A tryptophan sits at one end of an exposed strand in the target, a DUF695 domain-containing protein from Xanthomonadaceae. That strand, the loop before it and a nearby helix form most of the site for a 65-residue minibinder.

Target sequence: MDTDRQDWTLYDTDDAEDGPRVWQIREAFPDGLKPAAFPVAVIVEWQYADEGLPDPDTLAALHAFEADLAPLDAPEGDALLTHVIRGGGISELCWYVRDQEAFMQGFNQVLAGKPRYPLAIEFLEDPEWDYRRSIVENFAH

Starting binder: MRAIKFSKLLKAFEENFDEKNREAEVRFEDDDEPFRLYAEPDPENGTLTLIVYDSDGNPLYVLDV

Predicted starting complex, target first:
Amino acid sequence: MDTDRQDWTLYDTDDAEDGPRVWQIREAFPDGLKPAAFPVAVIVEWQYADEGLPDPDTLAALHAFEADLAPLDAPEGDALLTHVIRGGGISELCWYVRDQEAFMQGFNQVLAGKPRYPLAIEFLEDPEWDYRRSIVENFAH
Amino acid sequence: MRAIKFSKLLKAFEENFDEKNREAEVRFEDDDEPFRLYAEPDPENGTLTLIVYDSDGNPLYVLDV
């Protein structure tokens, strides 16, 4: 069930330089949340093509992957999924987490027994959430 | 650029779909072009899958409802 994403916004963009992109942005966070308590951005990228948006079979696979990872988004706990972005042949998921190593243990545990996906994982020390801010500012009027 | 809250998309699904209507075209106030929504049964799980398309037929988002 994806109904727990009710405070998310879907954007779509298509400019000449970047091509089509679909952005899913989390807009609401728990009351009193401090970004510094979640200082690491964990960025997971799945390259599904050389360019463009996913075809229907690929989108279904990405959706299933996101569903497998849904338990990692724990607003009362240690990690918050902040965006899902697709375009340019890449699907990007981003969590902000309290502790990188603890998050990766859970990440690997929820994927145990699943196919090996073509993922690249990047970690960014970002206690001010500057990366998320840069993404959200794309949509300021 | 188009923007839509996920809650508005779910509301549009609830307002436009029933047993006989498994597709809808939805235009939100600020959009130049409509979204096309299709609800497909998933008989294995007893749920519906909502697929959201742009006006060119590209799938944008899939969710279980």

Every structure here is predicted, and every outcome reflects a computed assessment of the interface, not a measurement. Each mutant is made from the incumbent, the best design so far, and compared with it.

The first mutant combines R2E, A3K, F6I and Y61H, and the modelled interface is essentially unchanged. In the binder's first strand, Glu2 gives up the salt bridge and backbone hydrogen bond of Arg2 with target Asp12, while Lys3 extends to target Phe139. Ile6 picks up target Gln6 and Leu10, and His61 hydrogen-bonds to target Gln24 where tyrosine reached Arg5. Gains may offset losses, and the starting design stays.

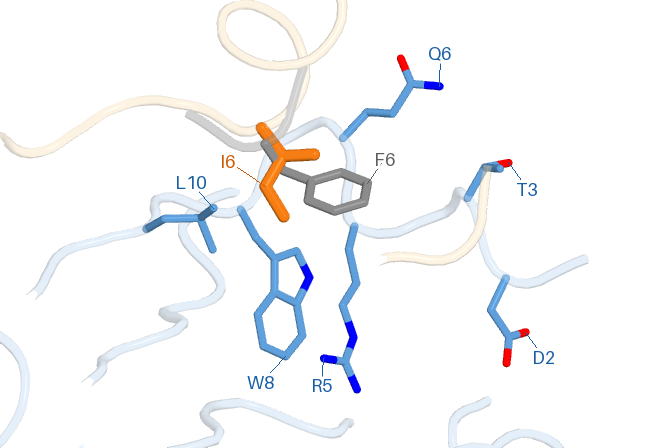
F6I, with the old side chain gray, the new one orange, and target residues including Arg5, Trp8 and Leu10 blue. Dashes in these pictures mark polar contacts in a single prediction; the discussion ignores those that don't recur across predictions.

With A3K, K5V and V62T, the modelled interface deteriorates. The mutant cannot be placed reliably, so its contacts are unknown. Val62, in the binder's fifth strand, lies against target Leu59 and His63, which may suit polar threonine less well, although the other edits could contribute.

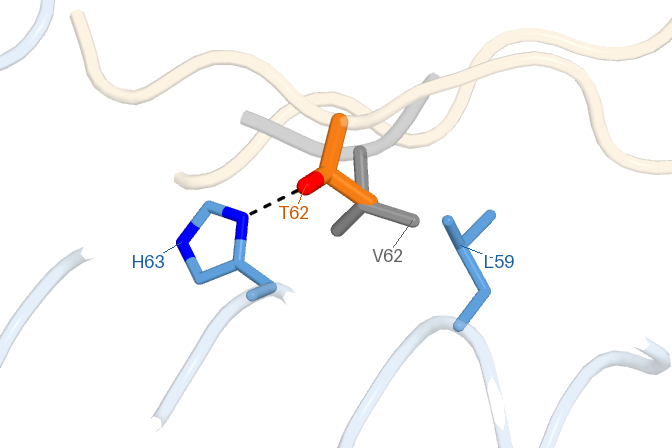
V62T beside target Leu59 and His63.

M1L, A3F and D64R together also make the modelled interface deteriorate, leaving no dependable arrangement. In the incumbent, Met1 rests on target Tyr11, Thr13 and Phe139, and Ala3 on target Tyr11, where phenylalanine might be crowded. Removing the like-charge pairing of binder Asp64 with target Asp2 does not rescue the combination.

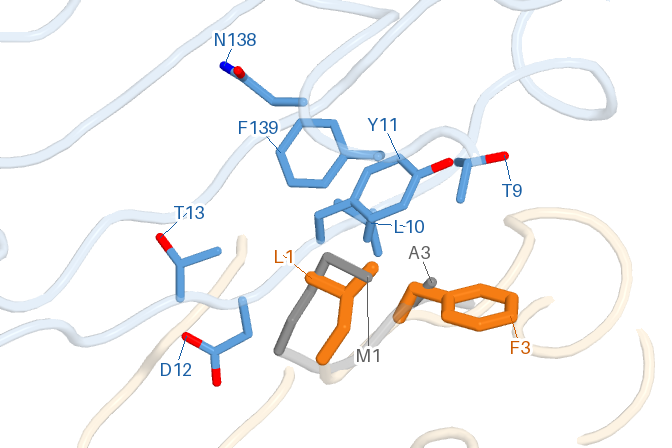
M1L and A3F near target Tyr11, Thr13 and Phe139.

The next mutant carries A3K, F6V and N58E, and the modelled interface improves. Lys3 lies along target Thr9 as well as Tyr11. Val6, at the start of the binder's helix, keeps the backbone bond to target Trp8 and exchanges contact with target Asp2 for Gln6 and Leu10. Its smaller size may let the chains settle together, since binder Ser7 gains a backbone bond to target Gln6, but no edit is isolated. Loop residue Glu58 has no stable partner. All three edits are kept.

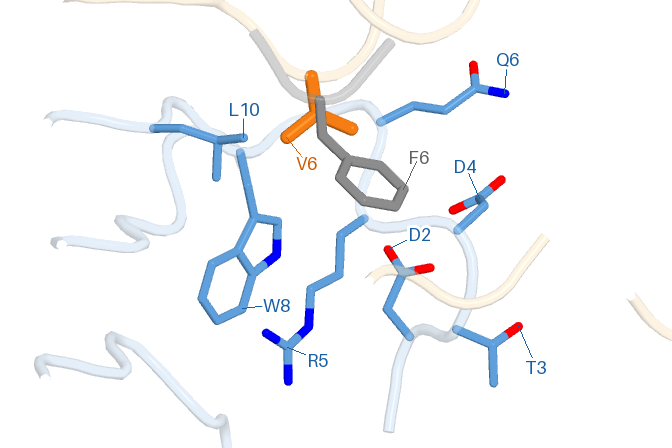
F6V among target Arg5, Gln6, Trp8 and Leu10.

Adding Y61T and V62I improves the modelled interface again. Thr61 loses the tyrosine's contacts with target Val22 and Tyr11, but stays against target Leu10 and hydrogen-bonds to Gln24. The slightly larger Ile62 still covers target Leu59 and His63, and its backbone bonds to the histidine. This strand plausibly suits a short polar side chain beside a hydrophobic one, and both join the incumbent.

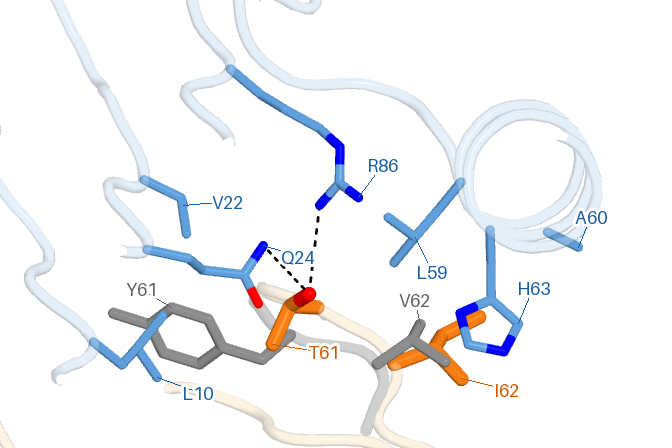
Y61T and V62I with target Leu10, Gln24, Leu59 and His63.

With L60K alone, the modelled interface deteriorates sharply. Leu60, also in the binder's fifth strand, nestles against target Val22 and Asp12, whereas the mutant finds no convincing placement. Although lysine could in principle pair with the aspartate, the site appears to need hydrophobic packing more.

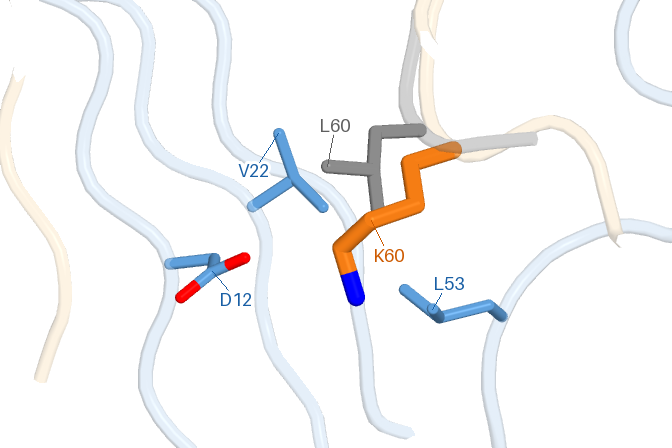
L60K near target Asp12, Val22 and Leu53.

Pairing K3H with I62N causes a large deterioration in the modelled interface, and the binder's position becomes uncertain. Asparagine would put a polar amide where Ile62 covers target Leu59, echoing the earlier threonine. Histidine may also disturb the contact of Lys3 with target Tyr11.

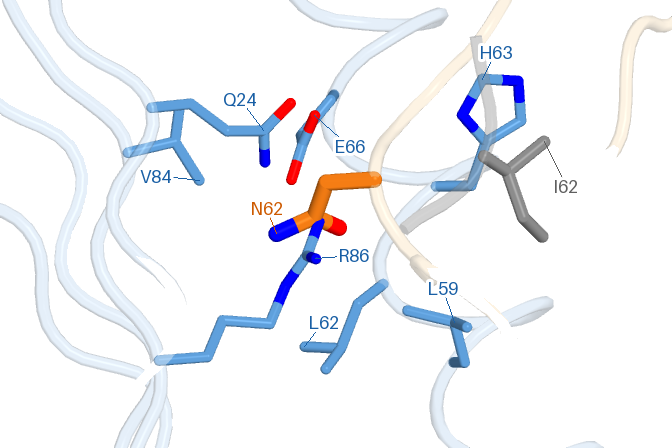
I62N, with the mutant laid onto the earlier design's pose, near target Leu59 and His63.

Under L10M, L63E and V65A, the modelled interface deteriorates markedly, with no trustworthy complex to inspect. Binder Leu10 normally meets target Thr3 and Gln6, while binder Leu63 and Val65 only graze the target. These contacts explain little; a charge at position 63 might instead unsettle the binder's fold.

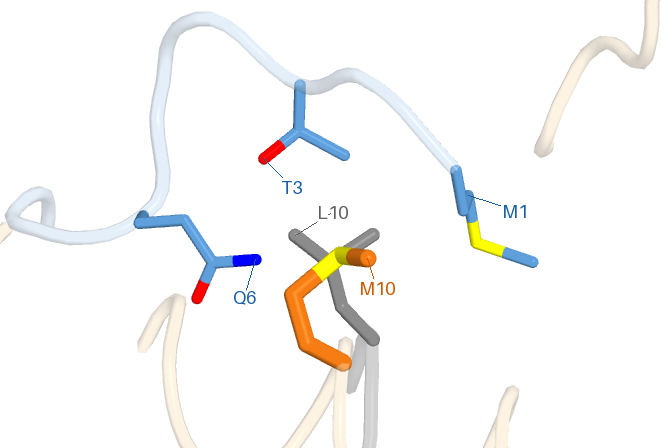
L10M, with the mutant laid onto the earlier design's pose, beside target Met1, Thr3 and Gln6.

A mutant bearing R2L, I4W, V6T and I62Y has a far poorer modelled interface and no reliable docking. Leucine cannot replace the salt bridge from Arg2 to target Asp12, and threonine adds polarity beside target Trp8. Bulky rings replace the isoleucines facing target Leu10 and Leu59. Any of these could be responsible.

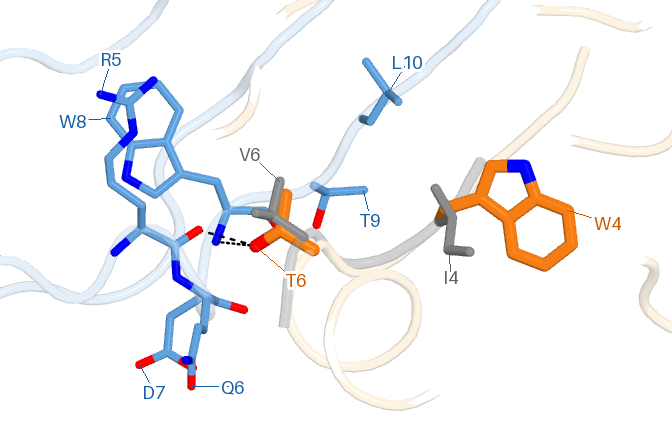
V6T and I4W along the target segment from Arg5 to Leu10.

The single edit F28S improves the modelled interface and is carried forward. Neither side chain at this position in the binder's second strand consistently touches the target, and binder Pro59 loses its contact with target Leu59. The contacts do not explain the gain.

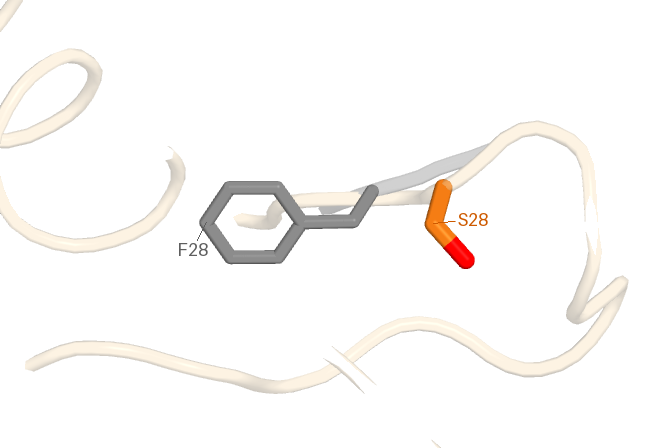
F28S, with the old binder laid onto the new pose and no target residue close enough to draw.

After R2H and I4H, the modelled interface deteriorates severely. Both histidines retain the backbone bonds to target Asp12 and Leu10. However, His2 offers the aspartate a hydrogen bond in place of a salt bridge, and His4 sets a polar ring against the leucine. Strand pairing alone thus seems insufficient without matching side chains.

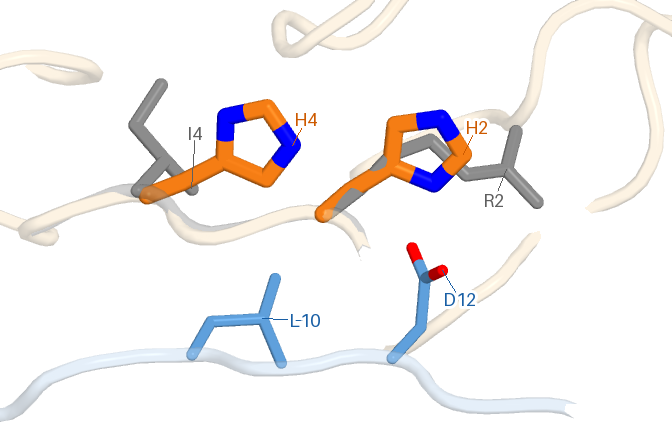
R2H and I4H opposite target Asp12 and Leu10.

I4L, L10V, E58D and L60I come next, and the modelled interface deteriorates greatly. Leu4 keeps its backbone bond to target Leu10 but loses the packing, and Ile60 merely brushes target Asp12 and Val22. Asp58 loses the glutamate's contact with target Leu53, while Val10 still meets target Gln6. Because leucine and isoleucine differ only in branching, shape probably matters as well as hydrophobicity.

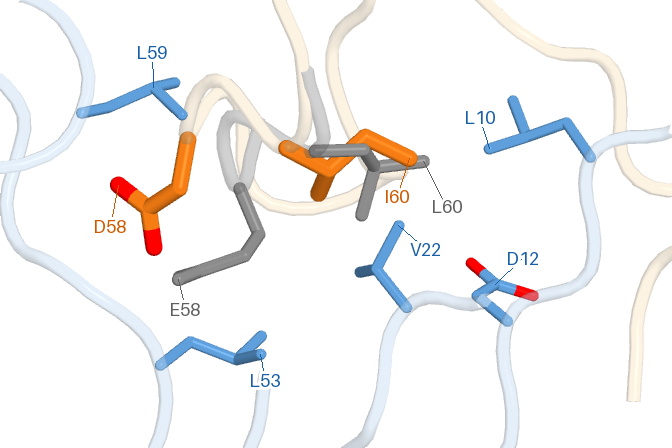
L60I and E58D near target Asp12, Val22 and Leu53.

With M1P, L10Y, D32G and D54N, the modelled interface improves. From the binder's helix, Tyr10 spreads over target Thr3, Arg5 and Gln6, where leucine reached only Gln6. In the fourth strand, Asn54 replaces a likely repulsion from target Asp12 with a hydrogen bond. Pro1 makes lighter contact than methionine, and position 32 has no steady partner before or after. The tyrosine and asparagine are plausible contributors, but all four edits enter the incumbent untested individually.

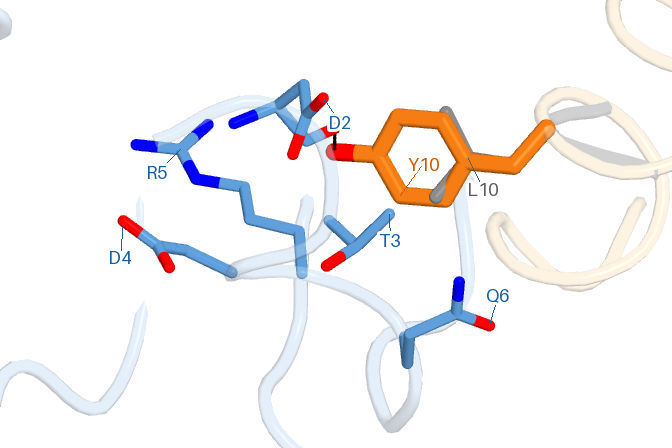
L10Y beside target Thr3, Arg5 and Gln6.

T47R leaves the modelled interface about the same and is not kept. Thr47, in the binder's fourth strand, only skims target Met1, and arginine finds no lasting partner, suggesting a peripheral position.

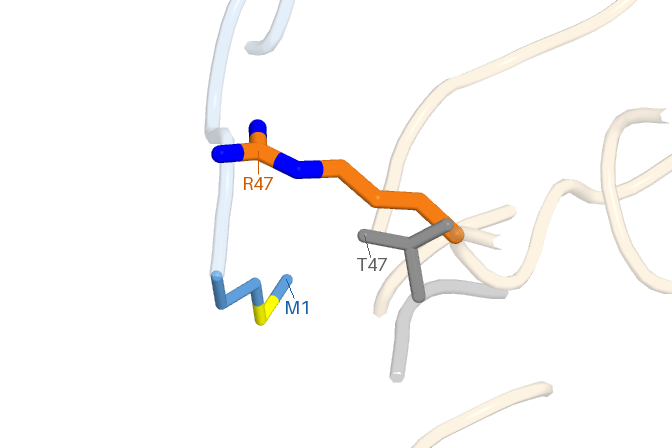
T47R near target Met1.

With S7A, the modelled interface holds steady. Ala7, in the binder's helix, sits more firmly against target Gln6 than serine does, but brings no clear benefit, so the incumbent stands.

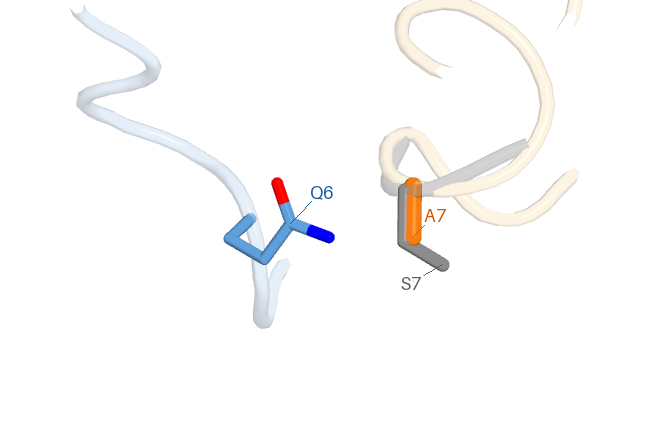
S7A beside target Gln6.

When L60F is combined with T61I, the modelled interface deteriorates steeply. Phe60 retains target Val22 but loses the leucine's contacts with target Leu10 and Asp12, along with its backbone bond to target Arg86. Ile61 still touches target Gln24 but lacks the hydroxyl to hydrogen-bond with it. Either loss could matter.

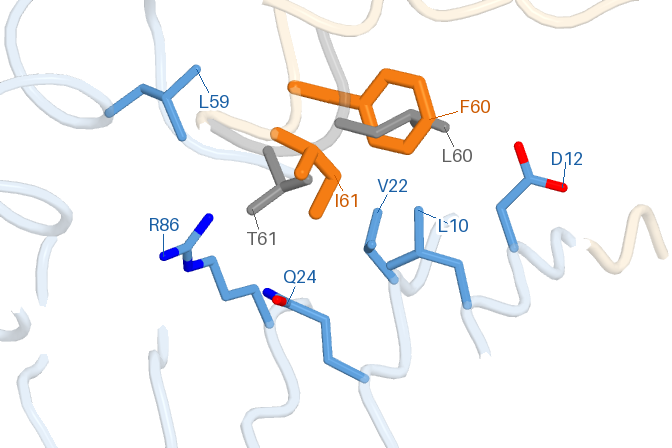
L60F and T61I among target Leu10, Val22, Gln24 and Arg86.

The best design overall carries M1P, A3K, F6V, L10Y, F28S, D32G, D54N, N58E, Y61T and V62I. Its modelled interface is far better than the starting one and is predicted with confidence.

Final binder: PRKIKVSKLYKAFEENFDEKNREAEVRSEDDGEPFRLYAEPDPENGTLTLIVYNSDGEPLTILDV

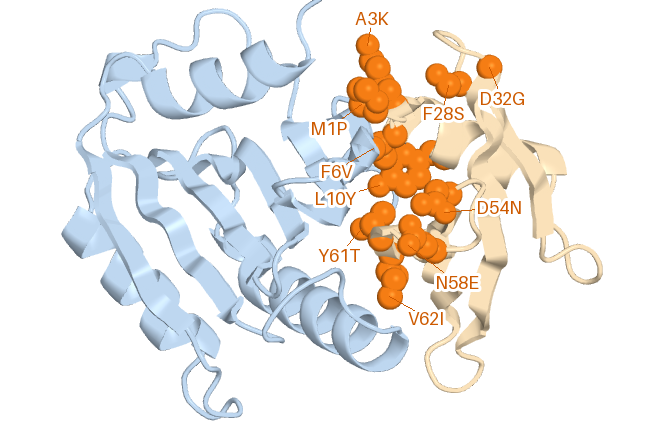
The final complex, with the target pale blue, the binder pale orange and side chains that differ from the start as orange spheres.

The predictions favor a binder whose backbone at positions 2, 4 and 6 pairs with target Asp12, Leu10 and Trp8. The preferred side chains there are arginine for the salt bridge, isoleucine for packing and a compact valine. On the fifth strand, they favor Leu60 against target Val22, a small hydrogen-bonding residue at 61 facing target Gln24, and an aliphatic residue at 62 over target Leu59 and His63. Binder Tyr10 along the target's opening loop and neutral Asn54 beside target Asp12 complete the interface.

The clearest thing to avoid is lysine at binder position 60. Evidence from combined edits also argues against polar or aromatic replacements at 4 and 62, a ring at 60, and even a change of branching at 4 or 60.